Side-chain chemistry at the interface of a helical minibinder with Mll3428

The site considered here on the bacterial protein Mll3428 poses a problem of mixed chemistry. Aromatic rings and a methionine, many of them on loops, lie among positively charged lysine and arginine side chains. A binder has to cover the nonpolar surface while leaving those charges either paired or in water.

The target sequence is: MTRDEFNAFCASLPATNHVVQWGNADVWKVGPKVFALCGWSDGADAFTFKVSDIAWEILPDMPGLRPAPYLASRGMKWIQHYKLPGLSDAELEAHIRASYDMVAAKLTKKMRLELGI

The starting minibinder, 69 residues long, is: HMSFMEKLEEAAFALLTIMLNFINKHAKSPEQRAELKKEGTKTYEQALDIALKRLKAEAEAASESTTSQ

Backbone model:
């Protein structure tokens, strides 16, 4: 998955927006909340997303995946695909969508109504 | 109402923004950027621990308030 493909996929999800920050990362939000980003790897695009408790027990052990820099301690559960083999494009999209769903579900009812979700 | 973990994640995001904006504004070379990132990461971790401690204290205070009726 390229950075452009990542951005196109995130843009296709309902009520998303993005900003370039954190050292040239494309940071994607649903409403005010971050659900995924592309960046944080020297010379290569890496993909960071929030995961479930179950996925947290499995994904860090897979080749090319690691606990996300800055976001994988003190109970925070974020994973980074930072090198090959990592995840296939289909698997990355599925995990990014799952991250989106988890983060969007935590928005207030008022916020979801305003966003149309 | 944000949950405990949501508040911690928002604190982490705010601290990252502050740290990386500072590094981007002040680093004059790749070497200085690396050094500022090393020190900034240490400060980030310390500040996040402070935020966690405050959030735990707030959760405990809220629990005591509901049991005092």
């Amino acid at each position: 998955m390229t950075r452009d493909e990542f951005n196109a996929f995130c843009a296709s999800l309902p009520a998303t927006n993005h900003v370039v920050q954190w050292g040239n990362a494309d940071v994607w939000k649903v409403g005010p909340k971050v659900f995924a980003l592309c960046g944080w790897s020297d010379g290569a695009d890496a993909f960071t997303f929030k995961v479930s408790d179950i996925a947290w027990e499995i994904l860090p052990d897979m080749p090319g995946l690691r606990p996300a820099p800055y976001l994988a301690s003190r109970g925070m559960k974020w994973i980074q695909h930072y090198k090959l083999p990592g995840l296939s494009d289909a698997e990355l999209e599925a995990h990014i969508r799952a991250s989106y769903d988890m983060v969007a579900a935590k928005l207030t009812k008022k916020m979801r109504l305003e966003l149309g979700i | 109402h944000m949950s405990f973990m949501e508040k911690l994640e928002e604190a982490a995001f705010a601290l990252l923004t502050i740290m990386l904006n500072f590094i981007n504004k002040h680093a004059k070379s790749p070497e200085q950027r690396a050094e500022l990132k090393k020190e900034g990461t240490k400060t980030y971790e310390q500040a996040l621990d402070i935020a966690l401690k405050r959030l735990k204290a707030e959760a405990e205070a809220a629990s005591e308030s509901t049991t005092s009726q």

All structures and outcomes below are predictions, with no measured affinity behind them.

On the binder's first helix, F13, L16 and L20 lie against target W22, while E9 and E10 form salt bridges with target K50 and K33, respectively. The second helix meets target Y70 through T41 and Y44, and target R74 through E45, L48, D49 and L52. Each design is made from, and compared with, the best sequence so far, called the template. Mutated positions always belong to the binder.

Changing L to K at position 48 puts the design far behind in the prediction. The leucine rests against target R74, and the variant has no reliable pose. A positive charge beside that arginine probably replaces nonpolar contact with repulsion.

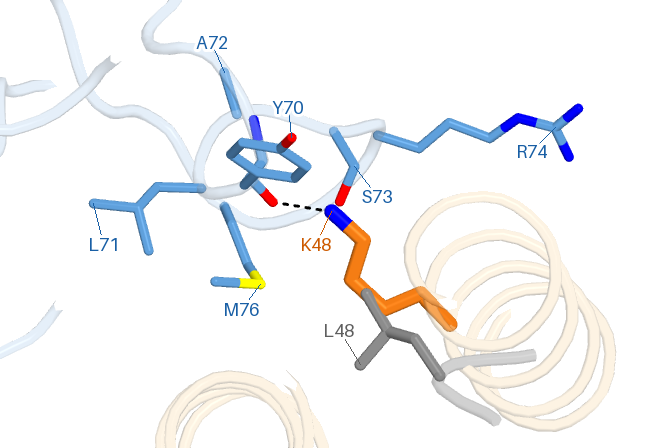
L to K at position 48, with the old side chain in gray, the new one in orange, and target residues including Y70, R74 and M76 in blue. These views use one predicted model apiece and draw its polar contacts as dashes; some don't hold up in repeat predictions, and the text doesn't count them.

With E to D at position 45, predicted binding is essentially unchanged, and the template stays. Although shorter by a methylene group, aspartate keeps both the salt bridge and the backbone hydrogen bond to target R74, which may explain the tolerance. Binder L20 also gains contact with target W40.

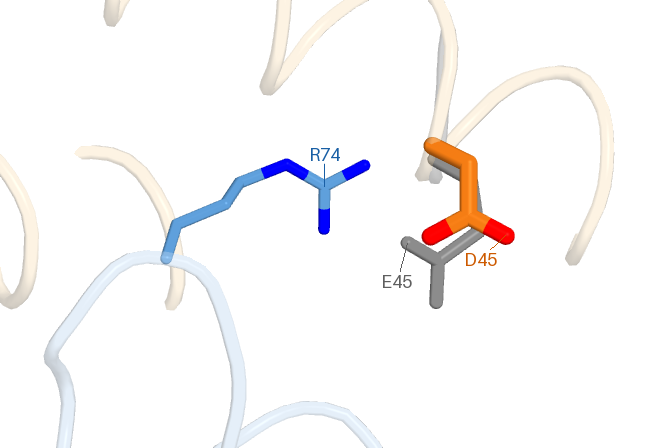
E to D at position 45, beside target R74.

The combination of F to M at position 13 and M to W at position 19 greatly reduces predicted binding. In the template, F13 sits among target W22, V34, L71 and W78, and M19 lies against target Y70. The variant cannot be placed with confidence. Loss of the ring at 13 or added bulk at 19 could each be responsible.

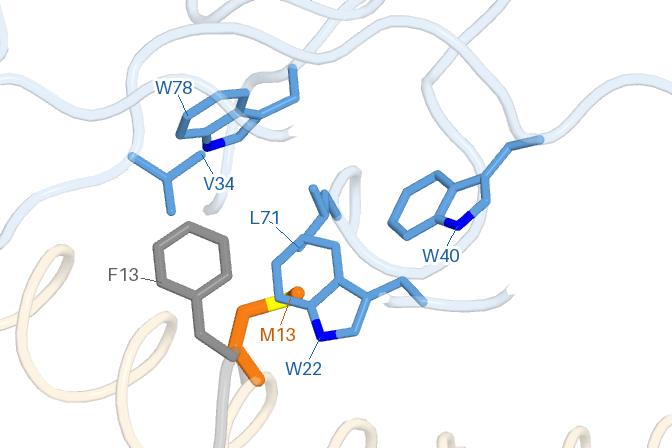
F to M at position 13, laid onto the template's pose among target W22, V34, W40, L71 and W78.

A design with E to I at position 9 and Y to R at position 44 comes out about level in the prediction and is not kept. Binder E9 originally pairs with target K50, lies against M76 and W78, and hydrogen bonds to W78. Binder Y44 rests on target Y70 and bonds to its backbone. In the variant, I9 has no persistent partner and R44 only grazes target I58. The binder adopts a different pose, so the tie says little about whether the original arrangement can spare these residues.

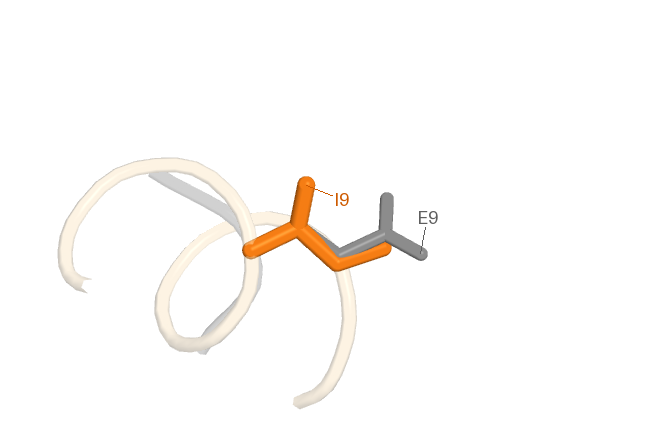
E to I at position 9, with the old binder laid onto the new pose and no target residue near enough to draw.

With E to K at position 9 and L to V at position 16, predicted binding falls sharply, and no dependable pose emerges. Lysine would put a like charge opposite target K50. Valine, shorter and less favorable in a helix, may fail to reach target W22, W40 and Y70 as leucine does. The two effects cannot be separated here.

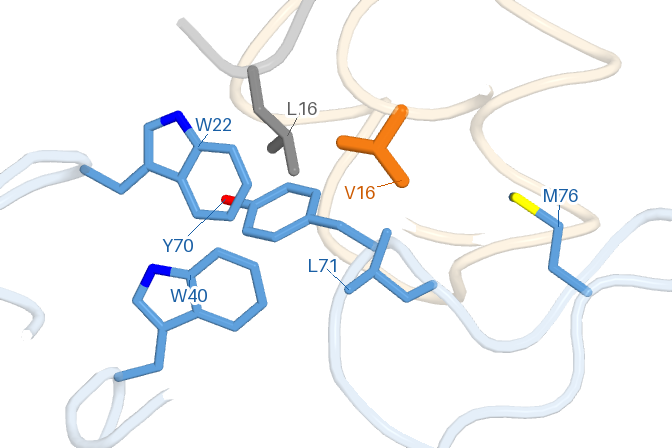
L to V at position 16, laid onto the template's pose near target W22, W40 and Y70.

Mutating M to N at position 5 leaves predicted binding about the same, and the template is retained. The methionine lies against target G75 and M76, whereas asparagine makes no lasting contact. This contact near the start of the helix therefore seems to contribute little.

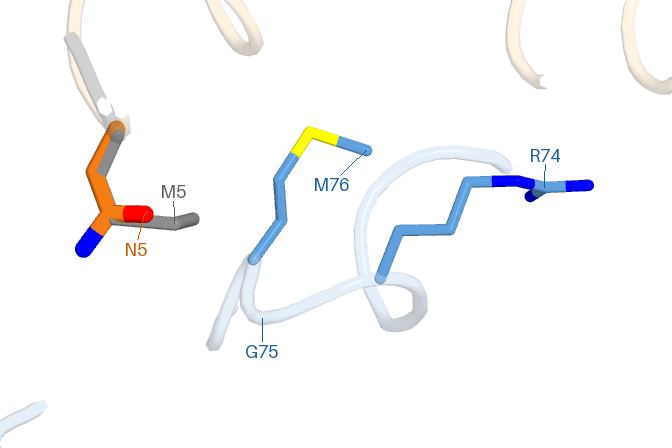
M to N at position 5, near target R74, G75 and M76.

The mutation D to Y at position 49 comes out far behind in the prediction. It removes a salt bridge between the second helix and target R74, and the binder's placement becomes uncertain. An aromatic ring appears to be a poor substitute for this carboxylate.

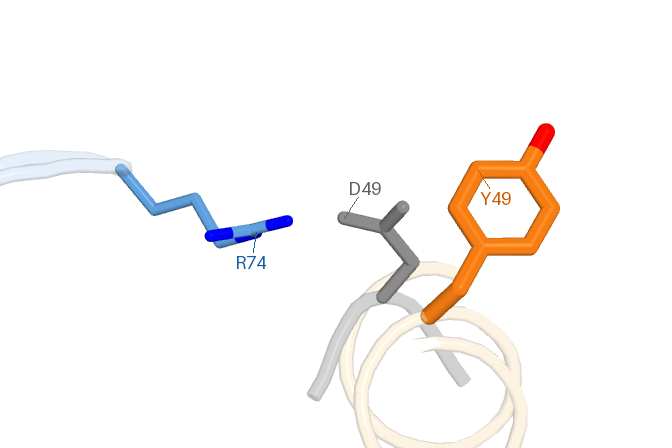
D to Y at position 49, laid onto the template's pose beside target R74.

Introducing L to Y at position 16 together with T to Y at position 41 strongly reduces predicted binding. The original residues approach target Y70 from different helices, with T41 supplying a hydrogen bond. Two larger side chains may crowd this region, although there is no trustworthy pose in which to check.

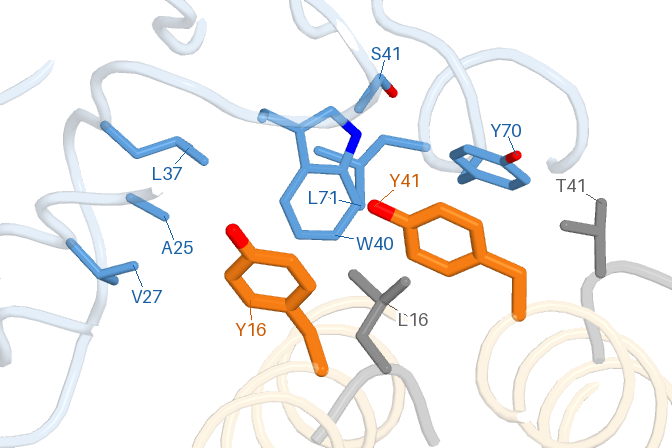
L to Y at position 16 and T to Y at position 41, with target residues including L37, W40, Y70 and L71.

For F to W at position 13, the prediction is roughly a tie, so phenylalanine stays. Tryptophan keeps the contacts with target W22, V34, L71 and W78 and also reaches L37, while binder N24 gains a hydrogen bond to the backbone of target W22. The pocket seems to accept a larger ring, but the added contacts bring no clear advantage.

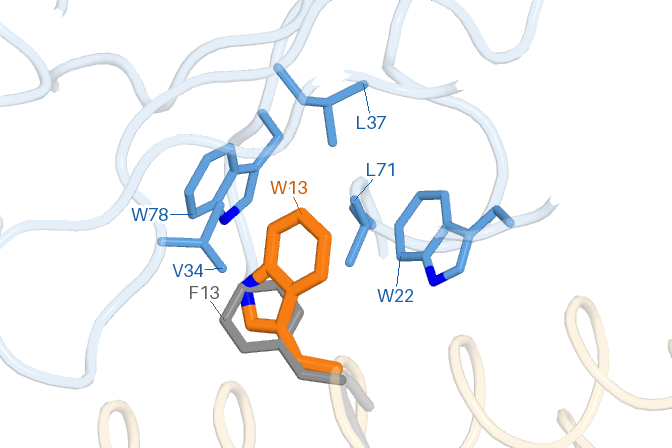
F to W at position 13, among target W22, V34, L37, L71 and W78.

Making E to D at both positions 6 and 45 has little effect on predicted binding, and neither mutation is carried forward. Binder E6 lies against target K106, whereas D6 only brushes target K33, K50 and K106. Binder D45 again keeps its bonds to target R74, and binder N24 gains a hydrogen bond to the backbone of target W22. Close contact at position 6 appears dispensable.

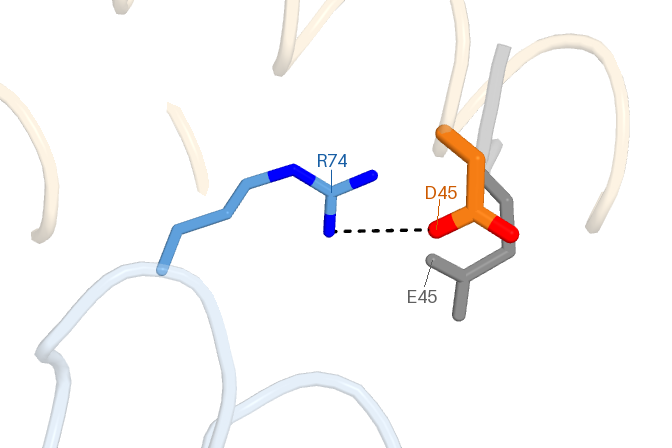
E to D at position 45, one of the paired mutations, with target R74.

When E to D at position 6 is paired with Y to R at position 44, the design comes out far behind in the prediction, without a reliable pose. Since D6 is tolerated in the preceding design, suspicion falls on R44, which removes the ring resting on target Y70. The earlier design containing R44 ties with the template, but in a different pose, so any need for tyrosine may be specific to the original arrangement.

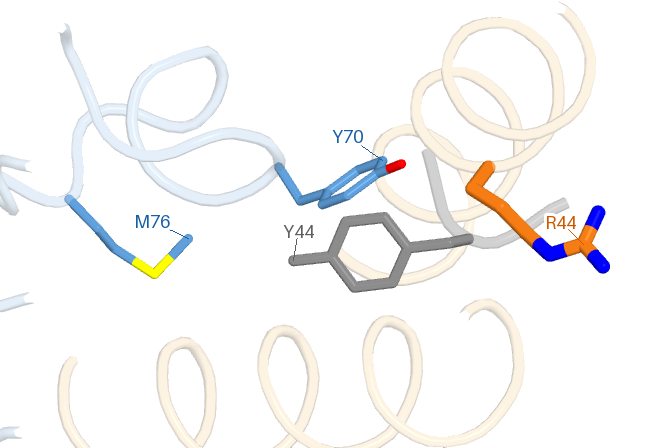
Y to R at position 44, near target Y70 and M76.

The mutations L to Y at position 8 and T to L at position 17 together reduce predicted binding. In the template, L8 lies against target R74 and M76, and T17 hydrogen bonds to target W22. A leucine side chain cannot make that bond, and tyrosine may fit poorly at 8, but the pose is uncertain and neither cause is isolated.

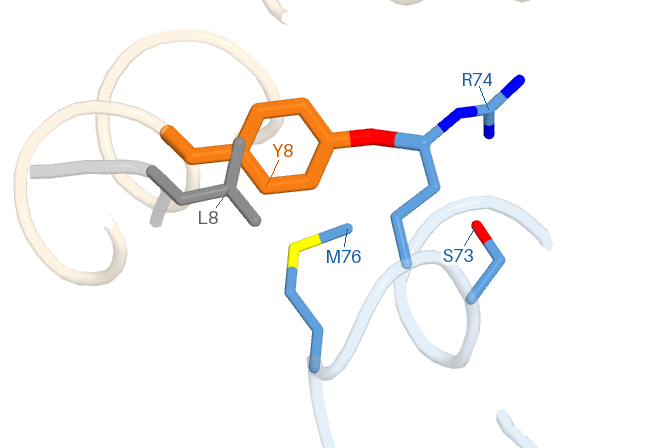
L to Y at position 8, near target S73, R74 and M76.

Changing F to Y at position 13 leaves predicted binding nearly unchanged, and the mutation is not kept. Tyrosine still meets target W22, V34 and L71, although both it and binder E9 lose their packing against target W78. Taken with the tryptophan design, this suggests that the pocket accepts several kinds of aromatic ring.

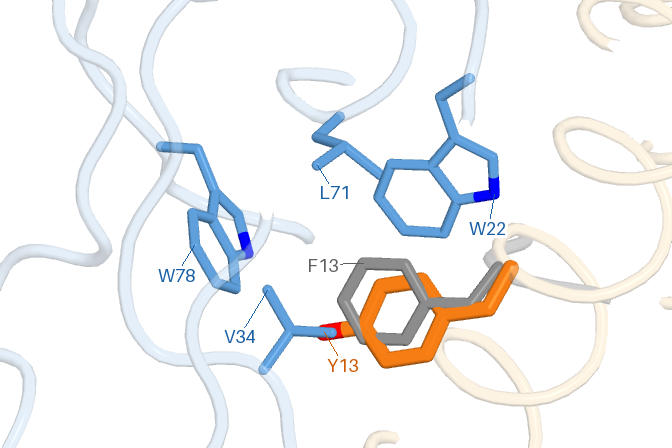
F to Y at position 13, among target W22, V34, L71 and W78.

With L to Y at position 20, the design comes out far ahead in the prediction and becomes the template. Leucine touches only target W22, whereas tyrosine lies against both W22 and the neighboring G23. A broad, flat ring probably covers this loop more fully, since glycine leaves its backbone open to close approach. As the only mutation, it can be credited with the gain.

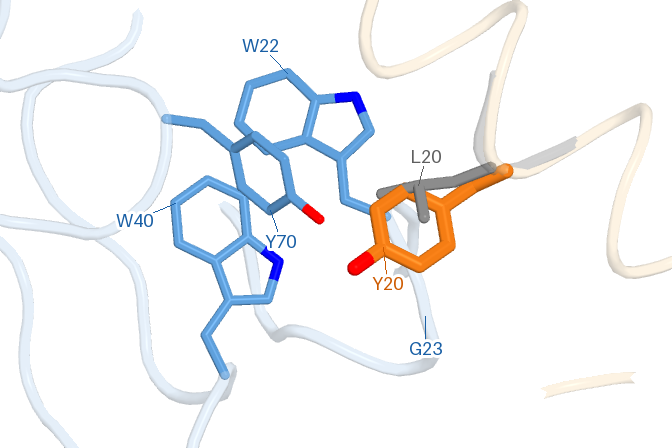
L to Y at position 20, with target W22, G23, W40 and Y70.

On the template now carrying Y20, E to D at position 45 makes no appreciable difference to predicted binding, and glutamate stays. The salt bridge and backbone hydrogen bond to target R74 persist once more, suggesting that either acid can reach the arginine.

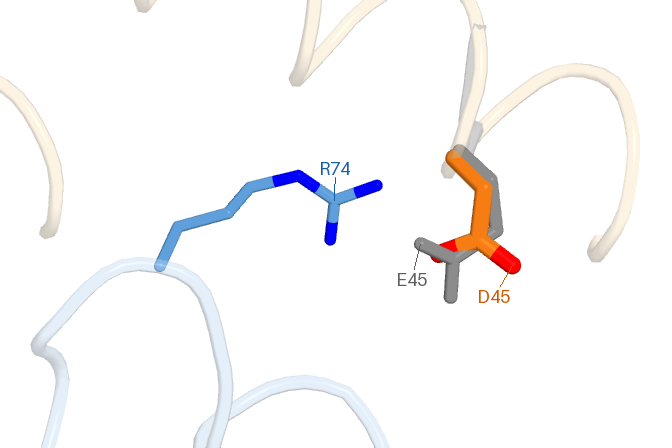
E to D at position 45, next to target R74.

Combining L to Y at position 52 with R to E at position 54 improves predicted binding, and both mutations join Y20 in the template. Tyrosine lies against target R74 as leucine does, and its ring may offer the arginine a cation–π interaction. Position 54 has no persistent target contact before or after, though reversing its charge could suit a positively charged site or affect the helix itself. The contacts do not show which mutation matters.

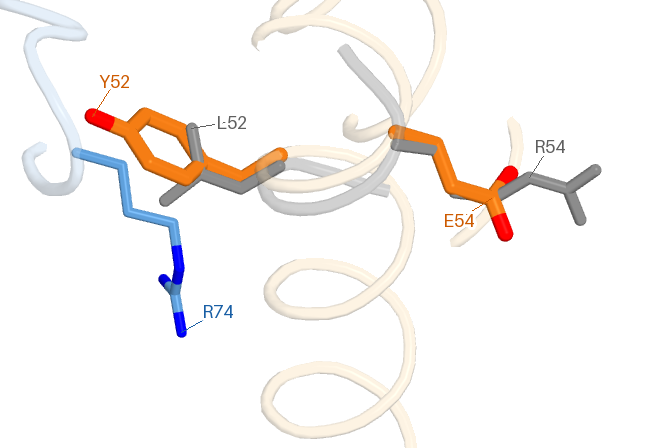
L to Y at position 52 and R to E at position 54, with target R74.

The mutation D to W at position 49 puts the design behind in the prediction. Tryptophan rests against target R74 but cannot form the salt bridge. Binder E45 also loses both of its bonds to that arginine, and binder L48 shifts from target R74 to M76. As with tyrosine at this position, a ring seems unable to replace the acid, and here it also disturbs its neighbors.

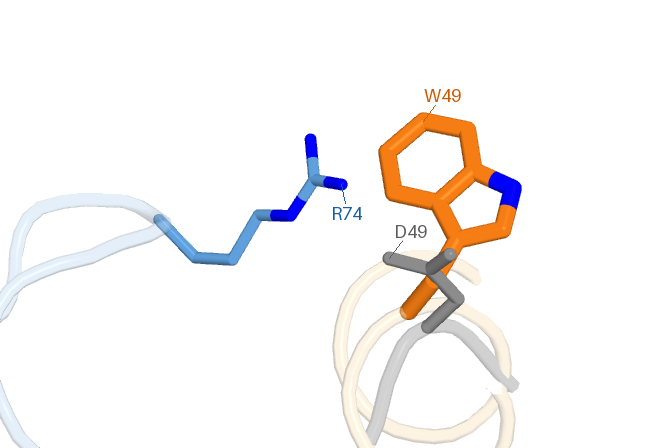
D to W at position 49, beside target R74.

With L to I at position 8 and L to F at position 48, predicted binding is reduced. Binder I8 keeps target M76 but loses R74, while F48 touches both. Elsewhere, binder E6 and E9 lose their packing against target K106 and W78, respectively, and binder E45 loses its backbone hydrogen bond to target R74. The altered shapes may shift how the helices sit, though neither mutation is tested alone.

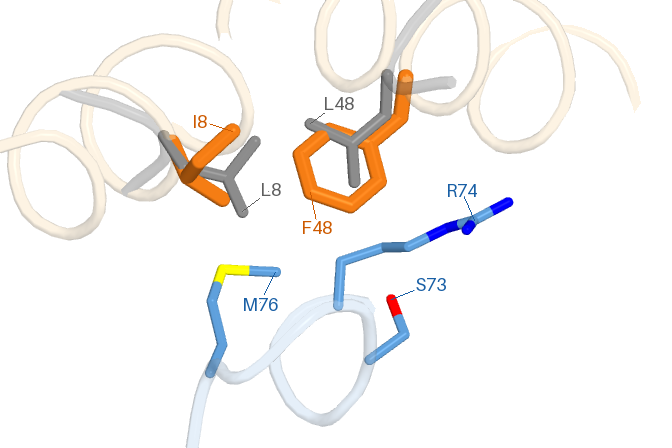
L to F at position 48 and L to I at position 8, near target S73, R74 and M76.

A design carrying E to T at position 9 and A to E at position 12 comes out far behind in the prediction. Threonine cannot make the salt bridge of E9 to target K50, and glutamate at 12 puts a larger, charged group where alanine sits against target M76. Either could be costly, and the variant has no dependable pose to help decide between them.

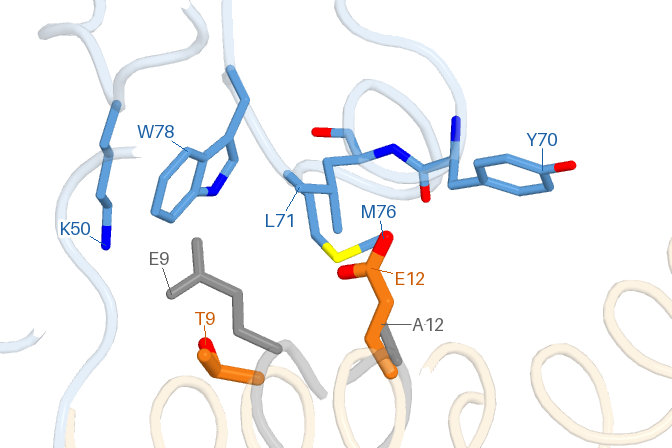
E to T at position 9 and A to E at position 12, laid onto the template's pose near target K50, M76 and W78.

The best design of the series carries L to Y at position 20, L to Y at position 52 and R to E at position 54. It comes out far ahead of the starting sequence in the prediction, and its interface is modelled with confidence. It retains the starting contacts, with Y20 also reaching target G23 and T17 also hydrogen bonding to target Q21.

Its sequence is: HMSFMEKLEEAAFALLTIMYNFINKHAKSPEQRAELKKEGTKTYEQALDIAYKELKAEAEAASESTTSQ

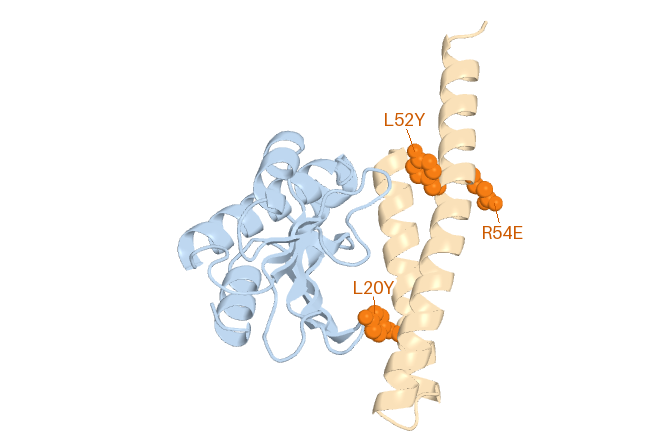
The whole final complex, with the target in pale blue, the binder in pale orange, and the side chains that differ from the start as orange spheres.

On the binder's first helix, the predictions favor aromatic side chains around target W22. Tyrosine at position 20 gives the clearest gain, and F, W and Y serve about equally at 13. They also favor keeping E9 opposite target K50, L8 and the small A12 against target M76, a hydrogen-bonding T17, and L16, M19, T41 and Y44 around target Y70, although the evidence for these comes only from paired mutations. Positions 5 and 6 appear more forgiving.

On the second helix, the predictions favor surrounding target R74 with acids and nonpolar surface: either acid at 45, aspartate at 49, leucine at 48, and tyrosine at 52 together with glutamate at 54. They argue against a positive charge at 48 and an aromatic ring at 49 and, less certainly, against a positive charge at 9, a charged side chain at 12 and added bulk around target Y70.